# Editing a helical minibinder against a transglutaminase-like superfamily protein

The binder covered a mostly helical surface of a transglutaminase-like superfamily protein, where leucine, isoleucine and tyrosine side chains formed a nonpolar patch bordered by charged residues. All structures and binding effects described here were predicted by computation, not measured.

Target sequence: MSLEFLNIANLLTKNQTLNQKIITLFYTVRDIPYGNIGSRNAIDVYKQNKGTCSGKHALLKELYVAIGVEVKEFIVMHSFNEIGVDFPKKVQQILDNTNIVDPHNFIKIKVNNQWLTIDATWNLQLKQFNFPINEIWNGNKSMPISVKCTNEVYETTQPEKLKKELIQKLPKKVQNQRLLFLKECTKWLDSV

Starting 64-residue binder: MKTREELEDELIALRFRLQNLRRELEIRRRRGGGRNSQFIFAILEEIVEVLKEIVEVLREMARQ

Computed backbone of the complex, before any changes:
Amino acid sequence: MSLEFLNIANLLTKNQTLNQKIITLFYTVRDIPYGNIGSRNAIDVYKQNKGTCSGKHALLKELYVAIGVEVKEFIVMHSFNEIGVDFPKKVQQILDNTNIVDPHNFIKIKVNNQWLTIDATWNLQLKQFNFPINEIWNGNKSMPISVKCTNEVYETTQPEKLKKELIQKLPKKVQNQRLLFLKECTKWLDSV
Amino acid sequence: MKTREELEDELIALRFRLQNLRRELEIRRRRGGGRNSQFIFAILEEIVEVLKEIVEVLREMARQ
Repeated sequence: MSLEFLNIANLLTKNQTLNQKIITLFYTVRDIPYGNIGSRNAIDVYKQNKGTCSGKHALLKELYVAIGVEVKEFIVMHSFNEIGVDFPKKVQQILDNTNIVDPHNFIKIKVNNQWLTIDATWNLQLKQFNFPINEIWNGNKSMPISVKCTNEVYETTQPEKLKKELIQKLPKKVQNQRLLFLKECTKWLDSV
Repeated sequence: MKTREELEDELIALRFRLQNLRRELEIRRRRGGGRNSQFIFAILEEIVEVLKEIVEVLREMARQ
């Protein structure tokens, strides 16, 4: 447990009950703008106020652990081609030419002896483009995972190591097009 | 005496707290009703307290 994330969590959730803290931290991280910053380090996401599902869930995990909440980390394989987002033409053209498969991060937390699914990936401003955002959560039940899931789901204590391994299994051309897609998607999201 | 880095960290957290309060305020404002007015005033008072904390952190940074 990091003293830094304990301090951050306390500053964010001053004078709240545990249940209120859990909800506040979800919304805090959910509304961090989605985008690639070249780092998935939780503190970089917090200080730069930008991150992908990897970095945002790393941050959310650190904050929950800091306040004594048990966390499990997960990867699910999905295709961006099936997510139903209104991508701009330049980004959509990449999807039209290649099936962009991606490992997606989400977490589960233990509340009242039950494991609840948490996915804080998409910030609320992305609703205008039909991103599958978890808009409302009251802290007492699982929320949907924010991609169109396949049956390929993994629990892992090293999600970024597993993501690297899963990506490396893809054909090299698909790996390169995935990087291009993420770069162009981030450029687009930075402009909105 | 807090360091510059500690003060910057506090400002980041205060910005997030303000954002969270603004979200709660917008939700309550759209609902209307008498009980919502009491919650709205409580949220507004908390926003004022966060703004005071921001001003104090900025003043301390300026003294360095």

The binder's first helix formed the interface. In the middle, I12, A13, F16 and R17 lay across target L11, L12, I32 and Y46. At one end, E5 and D9 formed salt bridges with target K47. At the other, N20 hydrogen-bonded to target T28 and R23 paired with target D31.

## 1. F16V, R17K, R23P and E53Q

With F16V, R17K, R23P and E53Q, the binder was predicted to bind far less readily than the starting design, which remained the running best. No reliable pose emerged. Valine may have underfilled the site of F16 among target L12, T28, I32 and Y46, while proline would remove the salt bridge to target D31 and could distort the helix. The individual effects could not be separated.

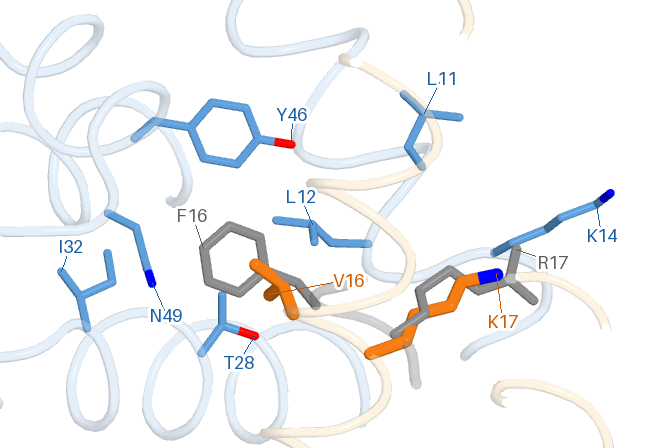
F16V and R17K are shown with target L12, T28, I32 and Y46, with old side chains gray, new ones orange and target residues blue. Here and below, any dashes link polar atoms that lie close in one sampled model; the description keeps to bonds found in a majority of the models.

## 2. I27E and E46D

The I27E/E46D variant was a stronger predicted binder and became the running best. Neither position had held a steady contact before. Afterwards, E27 on the first helix only grazed target I136, and D46 on the second stayed out of the interface. These contacts did not explain the gain.

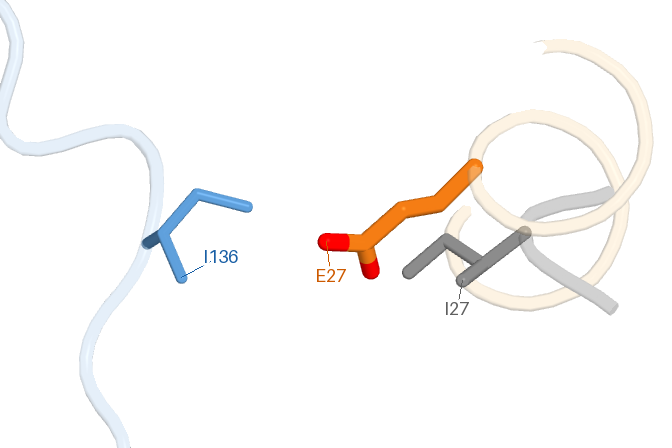
I27E is shown with target I136.

## 3. D9L

The D9L variant was expected to bind more avidly than the running best and was carried forward. In the preceding design, D9 had only brushed target L11, Y46 and K47. Leucine settled against target E4, Y46 and K47, with a backbone hydrogen bond to that tyrosine. Its nonpolar side chain probably suited the aromatic ring and the lysine's hydrocarbon stem. Binder E5 and I12 also engaged target K47, while binder Q19 lost a hydrogen bond to the backbone of target D31.

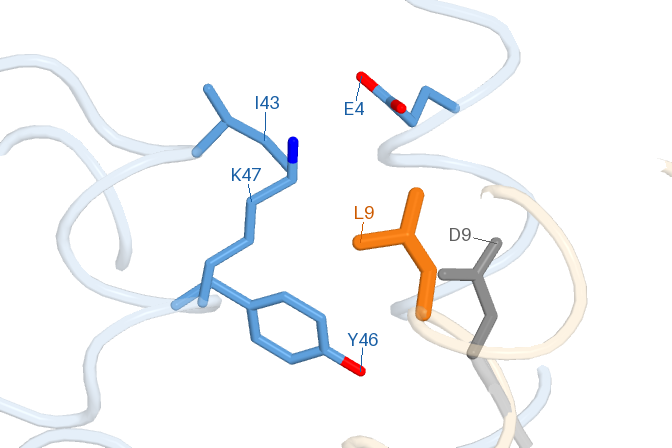
D9L is shown with target E4, I43, Y46 and K47.

## 4. L9D and A62V

Under L9D and A62V, the computed affinity fell, and the candidate was dropped. Aspartate formed a salt bridge with target K47 but gave up leucine's packing, and binder A13 lost contact with target L12. Position 62 stayed outside the interface, suggesting that the ion pair was a poor trade for nonpolar contact at position 9.

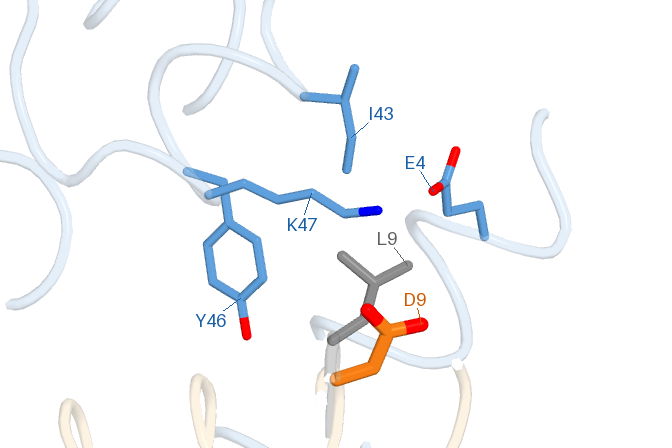
L9D is shown with target E4, I43, Y46 and K47.

## 5. F16M

Carrying F16M, the binder was predicted to bind much as before, and the edit was not retained. Methionine touched the same target residues as phenylalanine: L12, T28, I32 and Y46. A flexible nonpolar chain apparently served this site as well as an aromatic ring.

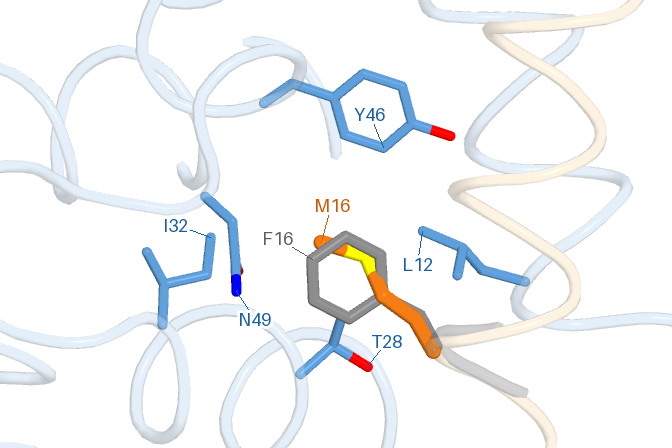
F16M is shown with target L12, T28, I32, Y46 and N49.

## 6. L9F

The L9F variant was a far weaker predicted binder than the running best, so leucine stayed. Phenylalanine still met target E4 and Y46, but lost both the backbone hydrogen bond and the packing against target K47. The larger, rigid ring probably fitted poorly, implying that shape mattered here alongside hydrophobicity.

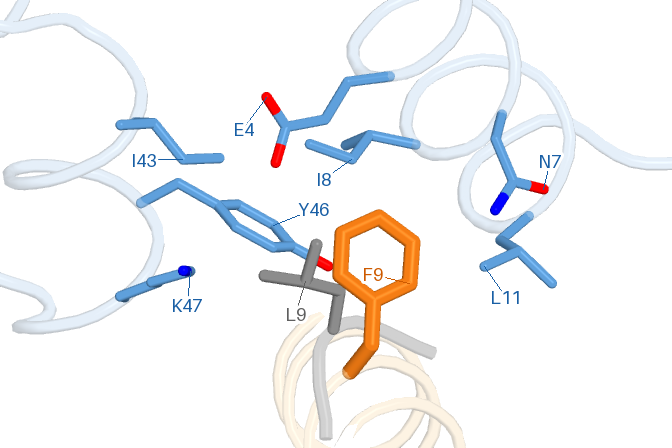
L9F is shown with target E4, N7, I8, L11, I43, Y46 and K47.

## 7. E10D, F16M, L25K and F41V

The candidate combining E10D, F16M, L25K and F41V was expected to bind more avidly and became the running best. The shorter D10 remained against target L11 and added a hydrogen bond to target N7, although binder I12 lost contact with target K47. M16 kept phenylalanine's partners, and positions 25 and 41 had no steady ones. The new hydrogen bond was a plausible contributor, but only F16M had been tested alone, with no clear effect.

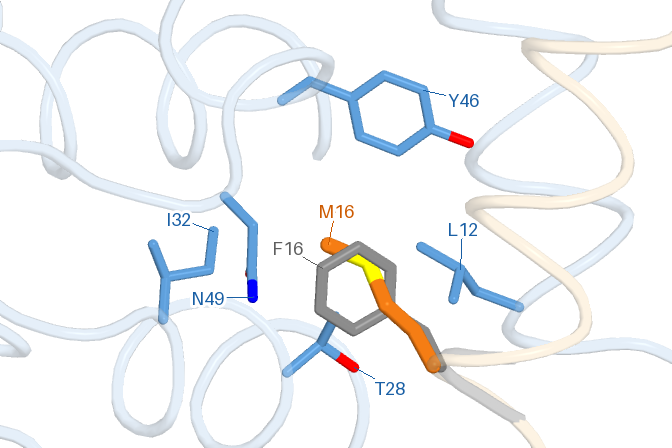
F16M is shown among target L12, T28, I32, Y46 and N49.

## 8. M1N

Under M1N, the modelled affinity was essentially unchanged, and the running best stood. Neither residue at this position in the binder's N-terminal loop made lasting contact with the target.

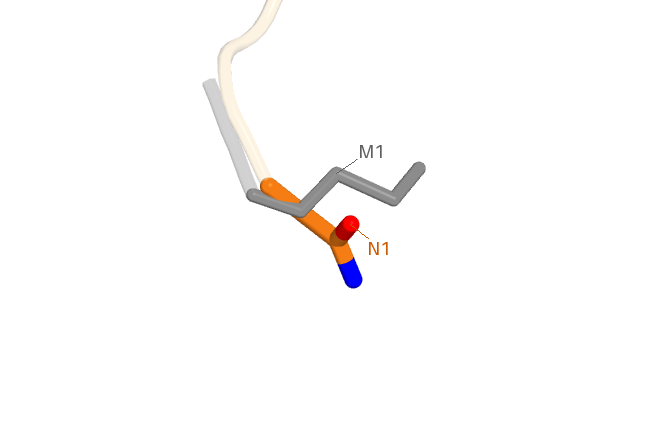
M1N is shown with no target residue near enough to draw.

## 9. L9A, D10H, R15T and E53Q

Given L9A, D10H, R15T and E53Q, the binder was predicted to bind far less readily, and the edits were discarded. Its placement was uncertain, leaving only the old contacts as a guide. The edits put at risk L9's packing against target Y46 and K47, D10's hydrogen bond to target N7 and E53's salt bridge with target K14. R15 had no steady partner.

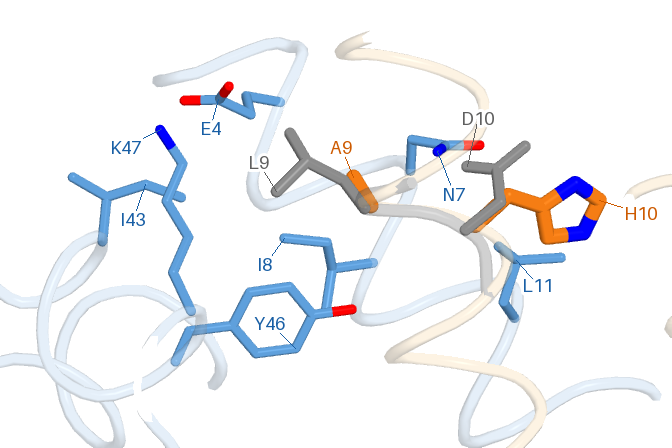
L9A and D10H are laid onto the earlier design's pose, with target N7, L11, Y46 and K47.

## 10. L9Q and M16F

The L9Q/M16F variant was modelled as a far weaker binder and was set aside. Glutamine hydrogen-bonded to target E4 but left target Y46 and K47, while binder D10 lost its bond to target N7. F16 retained methionine's contacts and added target N49. Because the two residues had performed alike at position 16, the polar glutamine was the likelier cause.

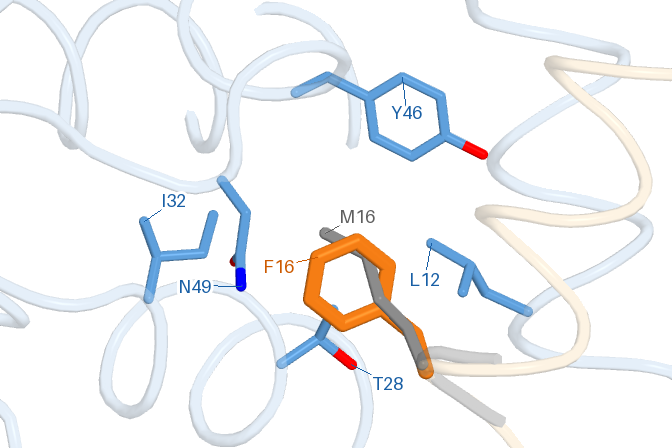
M16F is shown with target L12, T28, I32, Y46 and N49.

## 11. L9K and R17A

The L9K/R17A variant was expected to bind far less avidly than the running best and was not kept. No dependable bound arrangement was found. Lysine would bring a positive charge beside target K47, and alanine would remove the long side chain that had rested on target L12. Either could have contributed.

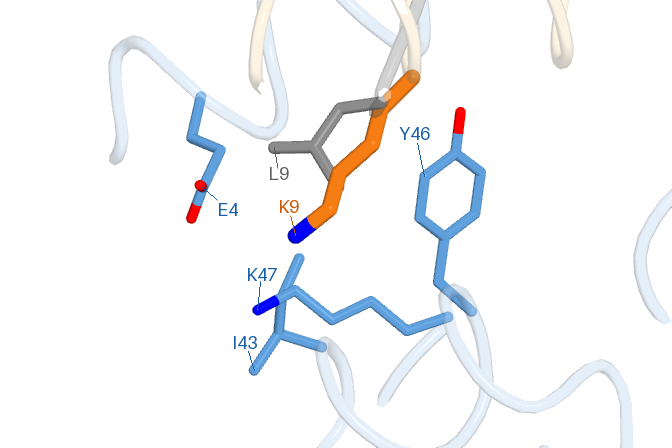
L9K is laid onto the earlier design's pose, with target E4, I43, Y46 and K47.

## 12. E6Q and L44K

Under E6Q and L44K, the predicted affinity stayed about level, and neither edit was adopted. Both altered the binder's charge, one on each helix, but neither position steadily touched the target before or after.

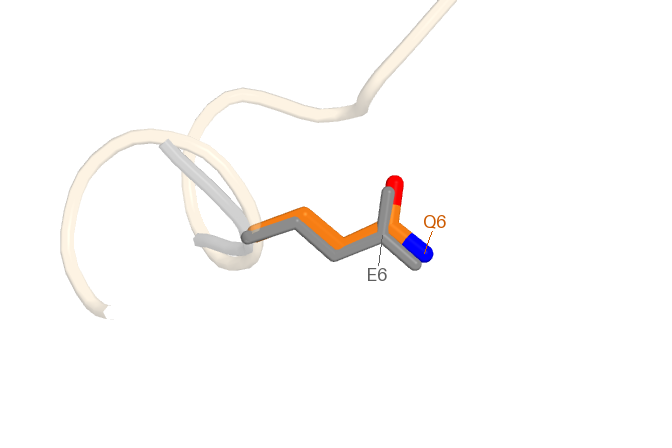
E6Q is shown with no target residue near enough to draw.

## 13. R23Y

With R23Y, the binder was computed to bind about as before, so arginine was retained. R23 had lain against target Y27 and paired with target D31, but also sat near the positive target R30. Tyrosine rested on target L124 instead. New packing and relief of repulsion may have offset the lost contacts.

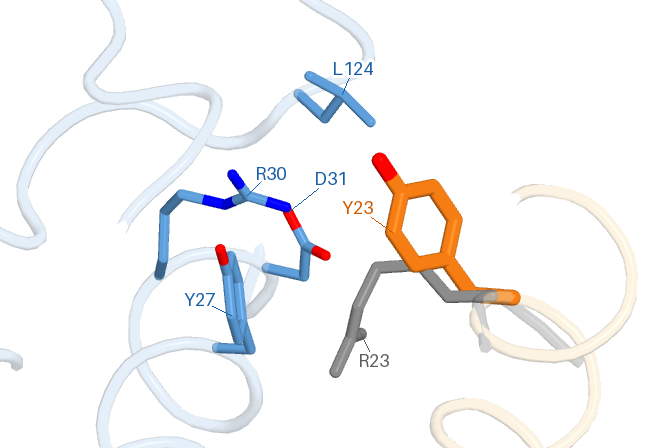
R23Y is shown with target Y27, R30, D31 and L124.

## 14. I12K, R15M, N20R and R23Y

The variant bearing I12K, R15M, N20R and R23Y was comparable to the running best in predicted binding and did not replace it. R20 gave up asparagine's hydrogen bond to target T28 and took over R23's former place by target Y27, R30 and D31, while Y23 met target L124. K12 lay against target Y46 and K47, probably through its hydrocarbon stem, and position 15 remained free. Binder L14 and E53 gained packing against target L11 and K14, respectively. Gains and losses appeared to balance.

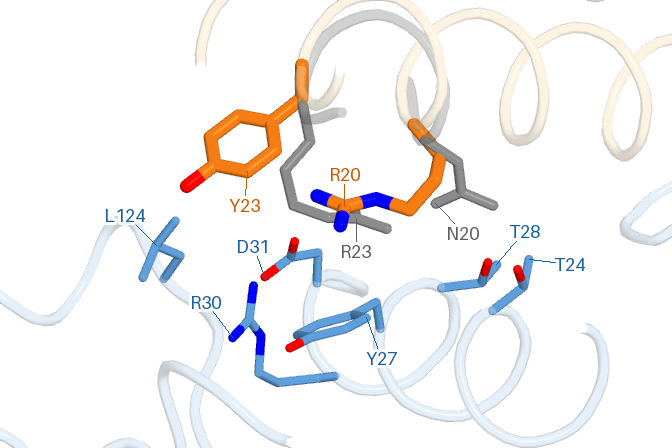
N20R and R23Y are shown with target Y27, T28, R30, D31 and L124.

## 15. D10E, I12T, A13V and Q19E

The candidate with D10E, I12T, A13V and Q19E was expected to bind far less avidly and was rejected. It could not be placed with confidence, so any explanation was tentative. A13 had sat against target L11 and L12, with a backbone hydrogen bond to target Y46, and branched valine may have crowded that spot. T12 offered target Y46 less nonpolar surface, E10 risked the bond to target N7, and E19 could have repelled target D31.

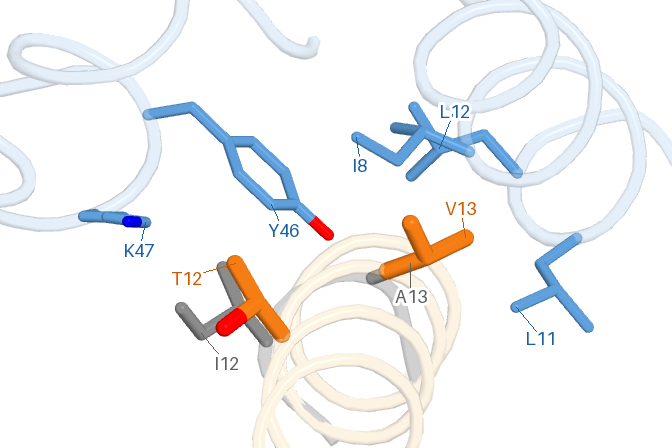
A13V and I12T are laid onto the earlier design's pose, with target I8, L11, L12, Y46 and K47.

## The resulting design

Candidate 7 was the best overall, carrying D9L, E10D, F16M, L25K, I27E, F41V and E46D. It was predicted to bind far better than the starting design, with a confidently modelled interface.

Final sequence: MKTREELELDLIALRMRLQNLRREKEERRRRGGGRNSQFIVAILEDIVEVLKEIVEVLREMARQ

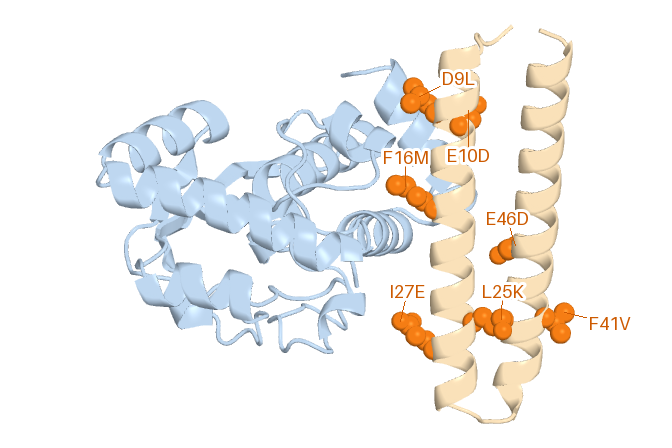
The final complex is shown with the target pale blue, the binder pale orange and side chains differing from the start as orange spheres.

## What the predictions favored

The predictions favored a nonpolar stripe of binder L9, I12, A13 and M16 across target L11, L12 and Y46. Leucine at position 9 was the clearest preference. Position 16 accepted methionine or phenylalanine, while combined edits hinted that position 13 should stay small and that position 12 needed a substantial hydrocarbon portion.

Around this stripe, binder D10 hydrogen-bonded to target N7, R17 rested on target L12 and E53 paired with target K14, although none was tested alone. Binder N20 and R23, facing target T28 and D31, tolerated alternatives that supplied other contacts.

The predictions argued against phenylalanine or aspartate at position 9 and, less directly, against alanine, glutamine or lysine there. Evidence from combined edits also cautioned against shrinking positions 16 or 17, neutralizing E53 or placing proline in the binding helix.